# Mutating an antibody Fv against a Burkholderiaceae bacteriophage protein

The surface this antibody covers on its target, a bacteriophage protein from Burkholderiaceae, consists mostly of loops, bordered by strands and part of a helix. One loop presents a tyrosine and a valine, another an isoleucine and an aspartate, and a further stretch carries a run of acidic residues with an arginine close by.

Target sequence: MNVVEIKSCESQTTLSLSLYSGDEDEVRFLATISGAPFTGEILASTYVSGPPTALFDAMAASWTGWSGPKCWHAIDGELPLTATTTSLGKVTLIVEMRAASGDYTDTATATLKLEAGSLDRIADDVRSLFSA

Starting Fv: VH: QVQLVQSGAEVKKPGASVKVSCKASGYTFTDYGMHWVRQAPGQGLEWMGYIQLQWGYKSYHQNFKDRVTMTRDTSISTAYMELSRLRSDDTAVYYCARTGDSIDLRIFMVIWGQGTTVTVSS VL: DIVMSQSPSSLSASVGDRVTITCKSSQSIYYRTRNKDALAWYQQKPGKSPKLLIYWASTRLSGVPDRFSGSGSGTDFTLTISSLQPEDFATYYCQQGRRKYTFGQGTKLEIK

Predicted starting complex, target first:
Amino acid sequence: MNVVEIKSCESQTTLSLSLYSGDEDEVRFLATISGAPFTGEILASTYVSGPPTALFDAMAASWTGWSGPKCWHAIDGELPLTATTTSLGKVTLIVEMRAASGDYTDTATATLKLEAGSLDRIADDVRSLFSA
Amino acid sequence: QVQLVQSGAEVKKPGASVKVSCKASGYTFTDYGMHWVRQAPGQGLEWMGYIQLQWGYKSYHQNFKDRVTMTRDTSISTAYMELSRLRSDDTAVYYCARTGDSIDLRIFMVIWGQGTTVTVSS
Amino acid sequence: DIVMSQSPSSLSASVGDRVTITCKSSQSIYYRTRNKDALAWYQQKPGKSPKLLIYWASTRLSGVPDRFSGSGSGTDFTLTISSLQPEDFATYYCQQGRRKYTFGQGTKLEIK
């Protein structure tokens, strides 16, 4: 699997994840927001933080809902992912993108709405992407 | 004050398992990673693995991958390392070690527990 | 695994001496995001837990005396104690953090 696309169920906003480079201890991957009012892209690392696989696995395991946020972020904070549930069986996934260079603190934020019934497929896709 | 307090010494027979606990205090437990490192008598330090405490990402050294399980219970700020199918050369002091506060220190072992002696004898 | 080779395995020195311990990695431990080598030095006294001294090859942890310094890059790294004190009797370990974690075998420093 070369690209995972996670599309919001309430808009065209799409988070795309794809591998860039890696070894057994670190994967560098591209995260792209498209279909929103803006397009954005950053390079993120799984170094020390691990891949976002465990976030999506945890969401799928708790598909009926959970309290508080579930979070994943790269060690330098370039791609915070935050997932919360609603009483309507949907998940709000907030994707932040932050400059990893020496430029100032510009950020972009996109919000995706995911159906609880799609969480297993999304988790499988993300796991397949990062399992190499 | 930041502190890691490990469980007491253990004596085990070959083939058994041991679960060492590491209780954290004085900081927000889930903001950090936890390493496990062991040291056999008269020997050097041996890295066993790492767990990210927020959501449980784990990375194990190849030599322990099939026998070690690292977990945490965030409700009591405690990390665990379980080593199964013990053998005599698993006799060692086992340390937990937390990563540092700053971005620059997040990959390094800054706060150490006091160590737990595990003795495996027939 | 990235193998970390320390030398010497042990040494004896007198108070006031300058001591140098070397560490070689079997491959690069450079981490591009930080533009630094993922190399740390630890001190361990008998019966005690290790203590971090130097991280990112050359950065001294706050509270560590300035007689301790780290240098090197690529695969060759050095810990220097510029004026040895009685409390520096210990074993010293280098450690890479780029591809999982690996310690050197240690250098035992004895005071004459």

All structures and effects on binding described here are computed rather than measured, and they may be mistaken. Numbering is sequential along each chain and follows no antibody scheme. Binder residues are marked VH or VL, and unmarked residues belong to the target. Each step mutates the incumbent, the best design so far, and is compared with it.

Step 1. According to the prediction, VH Y57F and R106T with VL R34H and G97E make the binder worse at holding the target. In the incumbent, VH Tyr57 rests against Gly50 and Pro51, VH Arg106 lies on Ile75, VL Arg34 forms a salt bridge with Asp76, and the backbone of VL Gly97 hydrogen-bonds to Tyr47. The variant cannot be placed reliably on the target, so its contacts are unknown and no single mutation can be blamed. The starting design stays.

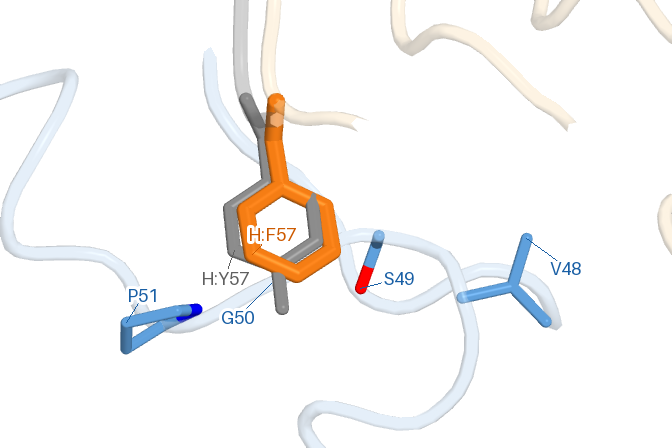
VH Y57F is shown near Val48, Ser49, Gly50 and Pro51, with the old side chain gray, the new one orange and the target's residues blue. Here and below, any dashes link polar atoms that lie close in one sampled model; the text counts only contacts that most of the models share.

Step 2. Our model estimates that VL Y101F boosts binding greatly. VL Tyr101, in CDR-L3, only grazes Val48, and the phenylalanine brushes Tyr47 and Val48. Elsewhere, VH Tyr57 gains contact with Val48, VL Lys100 trades packing against Asp25 for a salt bridge, and VH Ile107 loses contact with Tyr47. Removing a hydroxyl may suit this largely nonpolar spot, though such light contacts hardly explain the size of the gain. The variant becomes the incumbent.

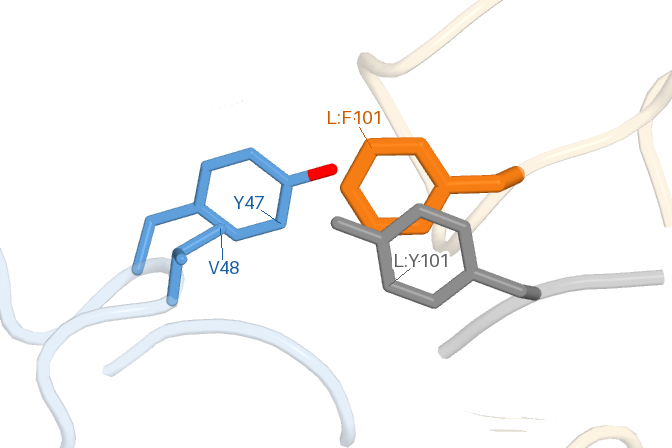
VL Y101F is shown beside Tyr47 and Val48.

Step 3. Under the VL R32D variant, interaction with the target is predicted to be favoured. VL Arg32, in CDR-L1, holds its positive charge close to that of Arg28, whereas aspartate forms a salt bridge with it. Turning repulsion into attraction is the likely benefit. VL Thr33 also switches from packing against Asp76 to hydrogen bonding, and VL Arg99 gains a salt bridge with Glu26, although VL Arg98 now sits near Arg28. The mutation is carried forward.

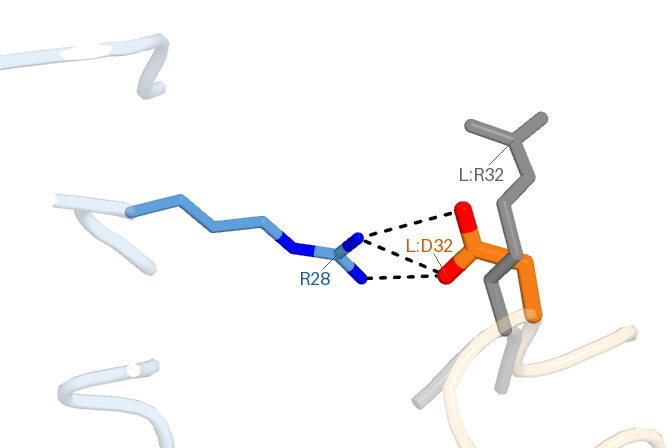
VL R32D is shown with Arg28.

Step 4. The prediction is that VL G97A makes the binder no better or worse at holding the target. Glycine and alanine both hydrogen-bond to Tyr47 through the backbone, an interaction that needs no particular side chain. The added methyl group seems tolerated, although VH Tyr57 loses contact with Ser49. The incumbent is unchanged.

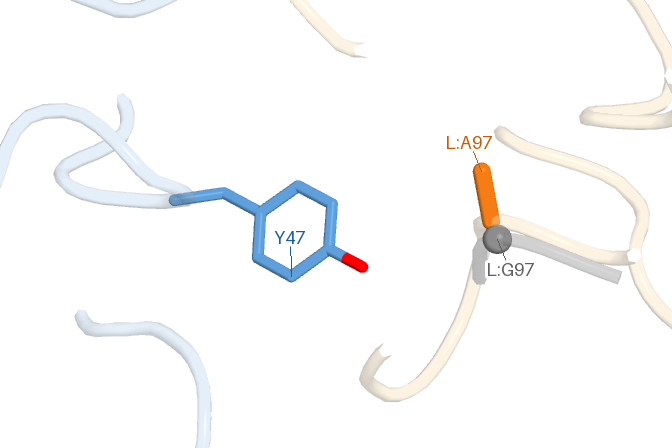
VL G97A is shown next to Tyr47.

Step 5. Our model estimates that VL R98Y leaves binding about the same. Tyrosine keeps the backbone hydrogen bond to Tyr47 but gives up both the arginine's salt bridge with Glu26 and its like-charge approach to Arg28, so lost attraction and relieved repulsion may cancel. Nearby, VL Arg99 and VL Lys100 gain packing against the acidic stretch, while the latter loses its backbone bond to Tyr47. The mutation is not kept.

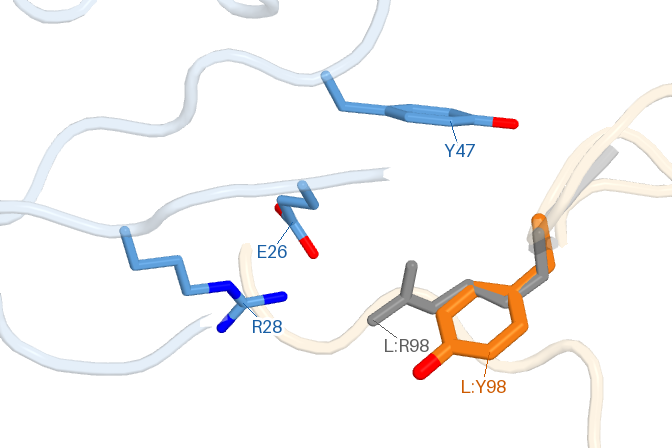
VL R98Y is shown among Glu26, Arg28 and Tyr47.

Step 6. With VL D32S, interaction with the target is expected to be disfavoured. Serine still reaches Arg28, but a hydrogen bond replaces the aspartate's salt bridge. Among other shifts, VL Thr33 loses its hydrogen bond to Asp76 and VH Tyr57 its contact with Ser49. Together with step 3, this suggests that a negative charge serves better here than polarity alone. VL Asp32 stays.

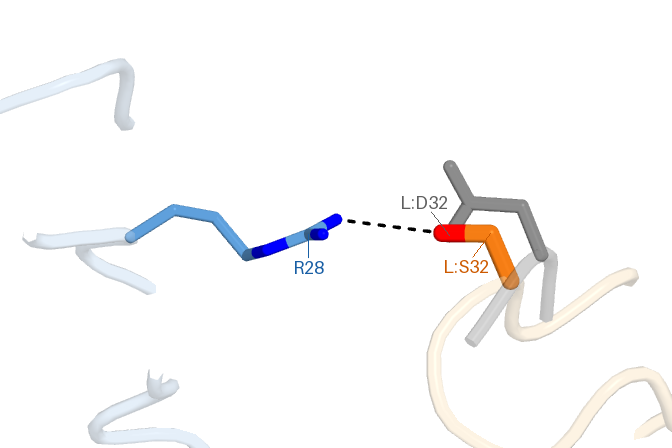
VL D32S is shown with Arg28.

Step 7. According to the prediction, VH Y57T makes the binder far worse at holding the target. The tyrosine, in CDR-H2, lies along Val48, Ser49 and Gly50, while threonine reaches only Gly50. The salt bridge from VL Arg99 to Glu26 also disappears. A short, branched side chain probably cannot cover this loop as a broad ring does, and the incumbent keeps its tyrosine.

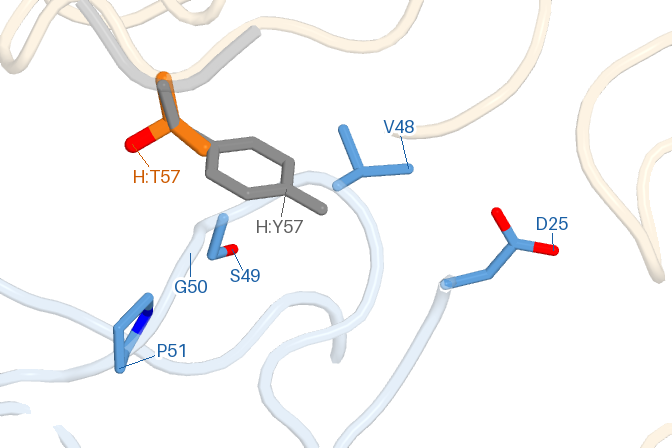
VH Y57T is shown with Asp25 and the loop from Val48 to Pro51.

Step 8. By our model's estimate, VL T33S does not appreciably change binding. Threonine and serine each carry a hydroxyl, and each hydrogen-bonds to Asp76, so the threonine's methyl group appears dispensable. VH Tyr57 loses contact with Ser49, again without evident cost. The incumbent stands.

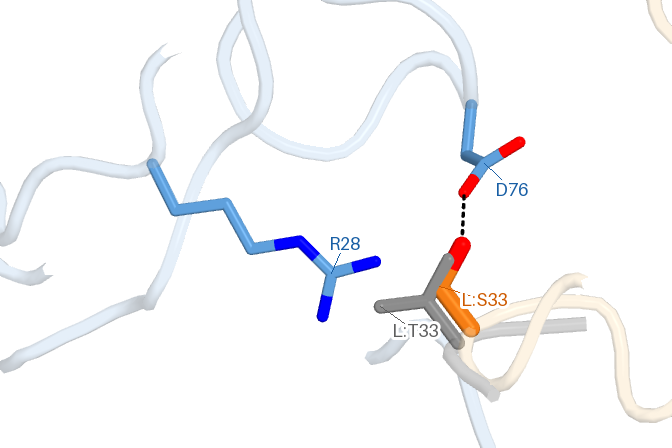
VL T33S is shown near Arg28 and Asp76.

Step 9. Under the variant combining VH Y57L with VL R98Y, R99W and K100Y, interaction with the target is predicted to be strongly disfavoured. In the incumbent, these basic CDR-L3 residues form salt bridges across Asp23, Glu24, Asp25 and Glu26, while VH Tyr57 covers Val48 to Gly50. No dependable model of the new complex emerges. Stripping the positive charges while also removing the VH ring is a plausible cause, but the effects cannot be separated. None of the mutations is kept.

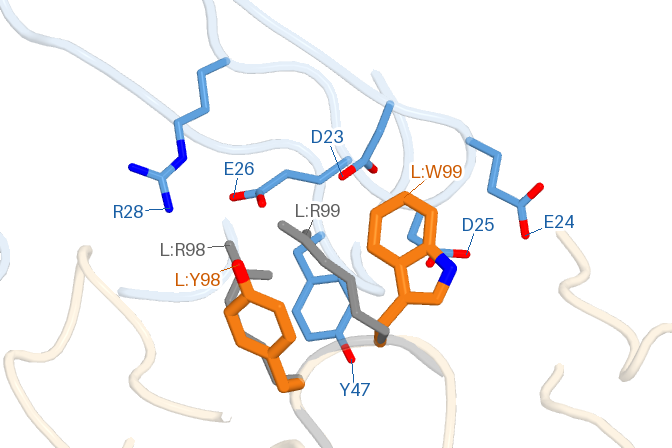
VL R99W and R98Y are shown with Asp23 to Glu26, Arg28 and Tyr47, with the variant laid onto the earlier design's pose.

Step 10. VL Y31L, according to the prediction, leaves the binder much worse at holding the target. The CDR-L1 tyrosine hydrogen-bonds to Glu26 and Ser45, whereas leucine finds no lasting contact. VL Arg99 also loses its salt bridge with Glu26. Leucine is shorter and has no hydroxyl, which probably explains why it cannot stand in. VL Tyr31 remains.

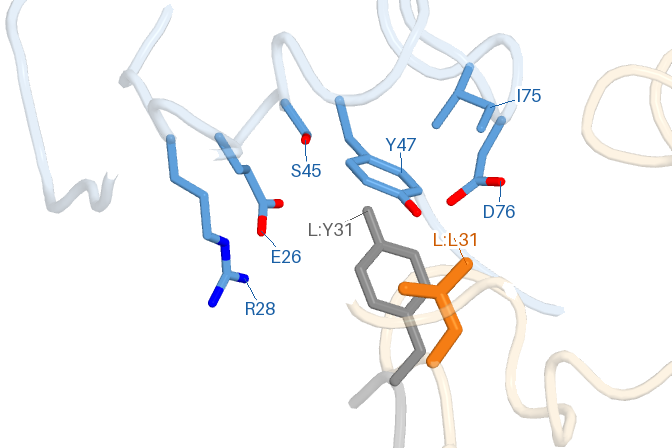
VL Y31L is shown with Glu26, Arg28, Ser45, Tyr47, Ile75 and Asp76.

Step 11. Our model estimates that VH R106S with VL D32K, R34Y and K100T diminishes binding sharply. In the incumbent, VH Arg106 hydrogen-bonds to His73 and the backbone of Ile75, VL Asp32 pairs with Arg28, VL Arg34 with Asp76, and VL Lys100 with Glu24 and Asp25. The variant's position on the target is too uncertain to read contacts from. Losing these charge pairs and returning a positive charge to VL position 32 could all contribute. The incumbent is retained.

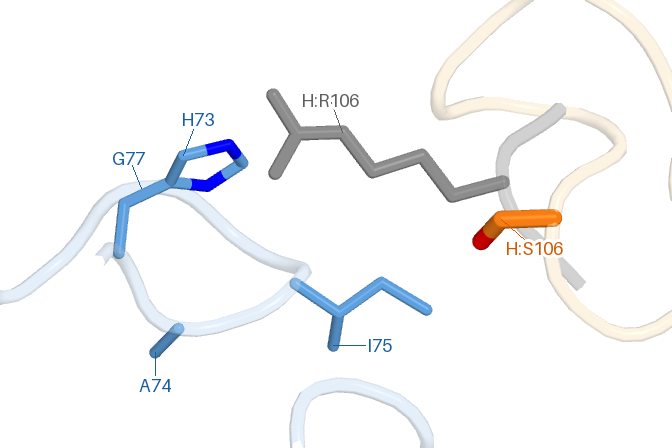
VH R106S is shown beside His73, Ala74, Ile75 and Gly77.

Step 12. With VL R99K, interaction with the target is expected to be essentially unaffected. Arginine bridges to Asp23 and Glu26, and lysine to Asp23 alone. A positive charge that reaches Asp23 may be sufficient here. The incumbent does not change.

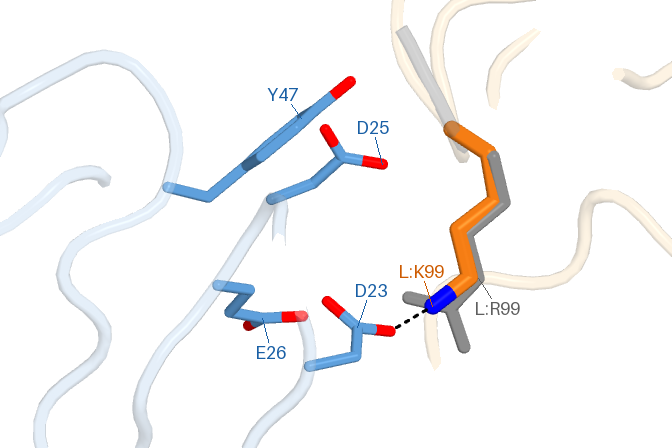
VL R99K is shown with Asp23, Asp25, Glu26 and Tyr47.

Step 13. According to the prediction, VH R106K with VL D32Y, R34H and R98M makes the binder worse at holding the target. VH Lys106 only skims Val48 and His73, without the arginine's hydrogen bonds. VL Tyr32 loses the pairing with Arg28, VL His34 meets Asp76 with a hydrogen bond in place of a salt bridge, and VL Met98 keeps only the backbone bond to Tyr47. New contacts with Asp25, including a hydrogen bond from VH Ser59, apparently do not make up for the combined losses. The variant is set aside.

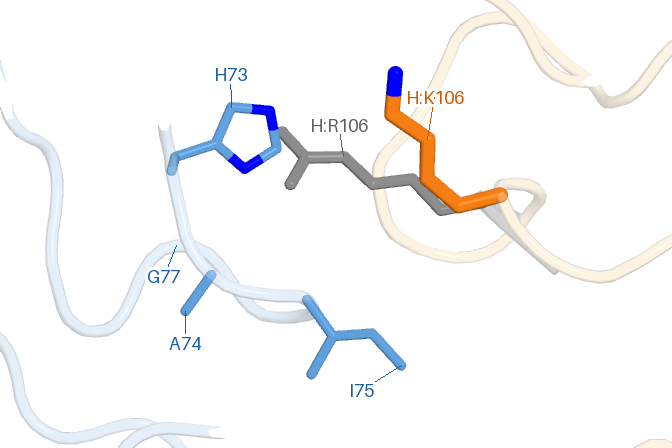
VH R106K is shown beside His73, Ala74, Ile75 and Gly77.

Step 14. Our model estimates that VH G33T and I107L with VL G97A and R99K boost binding. VH Thr33, in CDR-H1, rests against Val48, where glycine has no stable contact. VH Leu107 keeps the isoleucine's contact with Ile75 and exchanges Val48 for Tyr47. VL Ala97 retains the backbone bond to Tyr47, and VL Lys99 holds Asp23 but not Glu26. Elsewhere, VH Tyr57 reaches Pro51, VL Tyr31 trades Ser45 for Asp76, and VL Thr33 loses its hydrogen bond to Asp76. The VL mutations are each about neutral alone, which hints at improved VH packing, but no variant isolates the cause. All four enter the incumbent.

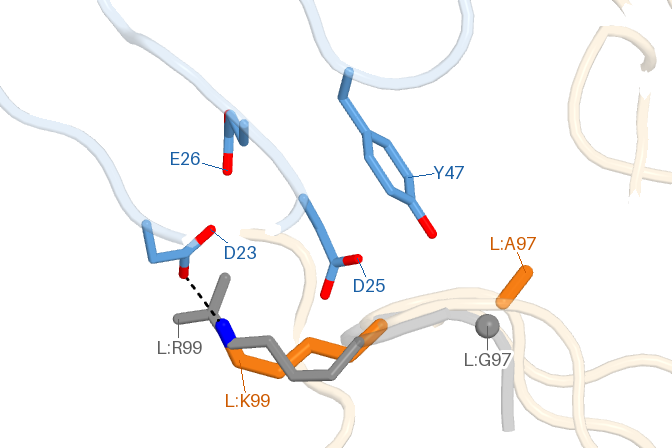
VL R99K and G97A are shown with Asp23, Asp25, Glu26 and Tyr47.

Step 15. Under the VL T33F variant, interaction with the target is predicted to be little affected. Threonine leans on Asp76, while phenylalanine lies among Arg28, Leu43, Ala44, Ser45, Glu78 and Ala100, and its backbone hydrogen-bonds to that of Ser101. The contacts do not explain why this broader footprint brings no gain. VL Thr33 stays.

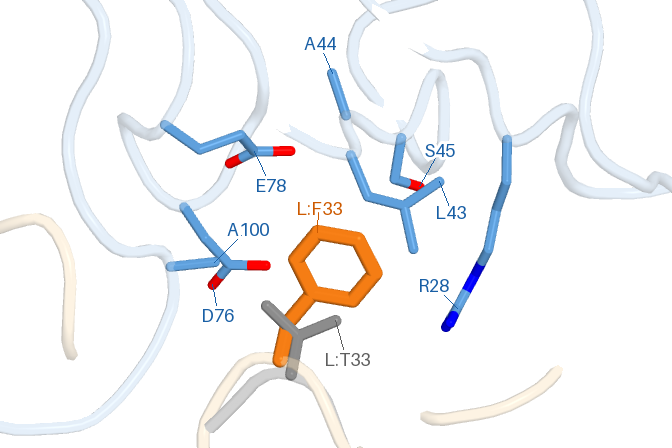
VL T33F is shown among Arg28, Leu43, Ala44, Ser45, Asp76, Glu78 and Ala100.

Step 16. The prediction is that VH Y50W makes the binder worse at holding the target. Either ring touches Val48, but with tryptophan present, VH Tyr57 leaves Val48 and Ser49, meeting Ala54 and hydrogen-bonding to the backbones of Pro51 and Ala54. VL Lys100 also loses its backbone bond to Tyr47. The larger ring may keep its own contact at the expense of others. The incumbent retains VH Tyr50.

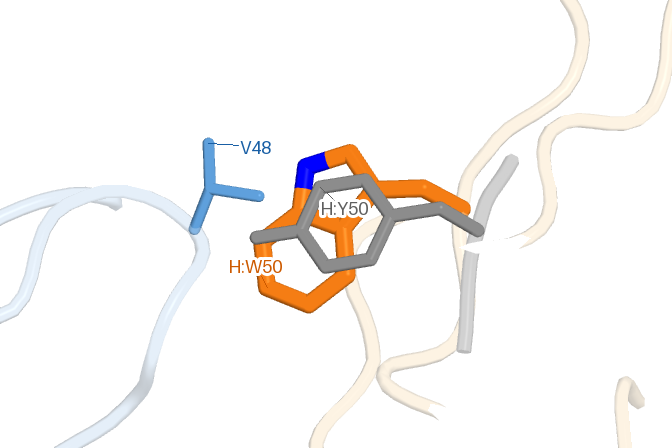
VH Y50W is shown next to Val48.

Step 17. Our model estimates that VH T33V makes no real difference to binding. Threonine and valine have similar shapes and both sit against Val48, so shape probably matters more here than the hydroxyl. VH Gln52 gains contact with Ser49 without evident benefit. The mutation is not adopted.

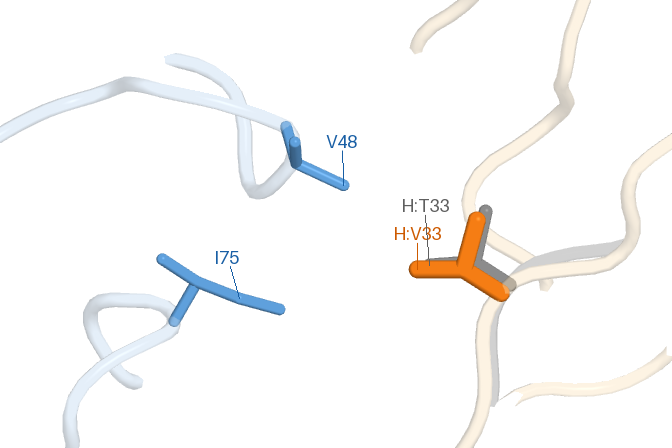
VH T33V is shown with Val48 and Ile75.

The best design of the series is the incumbent from step 14, carrying VH G33T and I107L with VL R32D, G97A, R99K and Y101F. It is predicted to bind far better than the starting Fv, and its interface is modelled with confidence.

Final Fv: VH: QVQLVQSGAEVKKPGASVKVSCKASGYTFTDYTMHWVRQAPGQGLEWMGYIQLQWGYKSYHQNFKDRVTMTRDTSISTAYMELSRLRSDDTAVYYCARTGDSIDLRLFMVIWGQGTTVTVSS VL: DIVMSQSPSSLSASVGDRVTITCKSSQSIYYDTRNKDALAWYQQKPGKSPKLLIYWASTRLSGVPDRFSGSGSGTDFTLTISSLQPEDFATYYCQQARKKFTFGQGTKLEIK

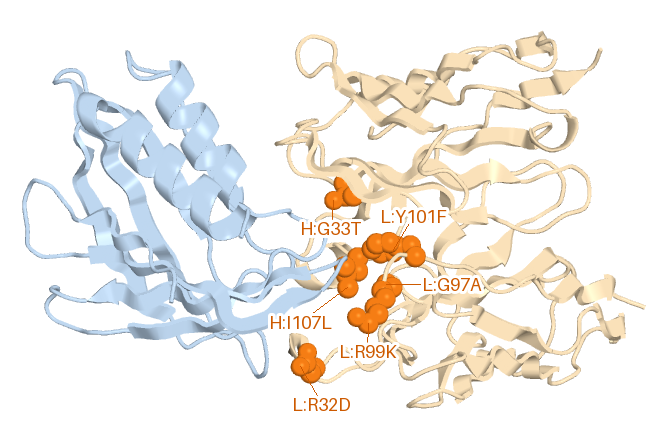
The whole final complex is shown with the target pale blue, the binder pale orange and the side chains that differ from the start as orange spheres.

The predictions favour a binder that surrounds Tyr47 and Val48 with well-fitted, largely nonpolar side chains. VH Tyr57 lays a ring along Val48 to Pro51, supported by VH Tyr50, threonine or valine at VH position 33, and phenylalanine in preference to tyrosine at VL position 101. VH Leu107 spans Tyr47 and Ile75, while the CDR-L3 backbone hydrogen-bonds to Tyr47. VH Trp55 covers the helix at Ala54, Leu55 and Ala58, though no step tests it.

Around this patch, the predictions favour complementary charges and hydrogen bonds: aspartate at VL position 32 facing Arg28, tyrosine at VL position 31, and basic CDR-L3 residues facing Asp23 to Glu26. Lysine or arginine serves at VL position 99, and the charge at VL position 98 appears optional. VL Arg34 pairs with Asp76 and VH Arg106 bonds to His73 and Ile75, although these residues and VL Lys100 are tested only in combinations. The changes to avoid, as modelled, are arginine or serine opposite Arg28 at VL position 32, small nonaromatic replacements for VH Tyr57 or VL Tyr31, tryptophan at VH position 50, and the removal of several charge pairs at once.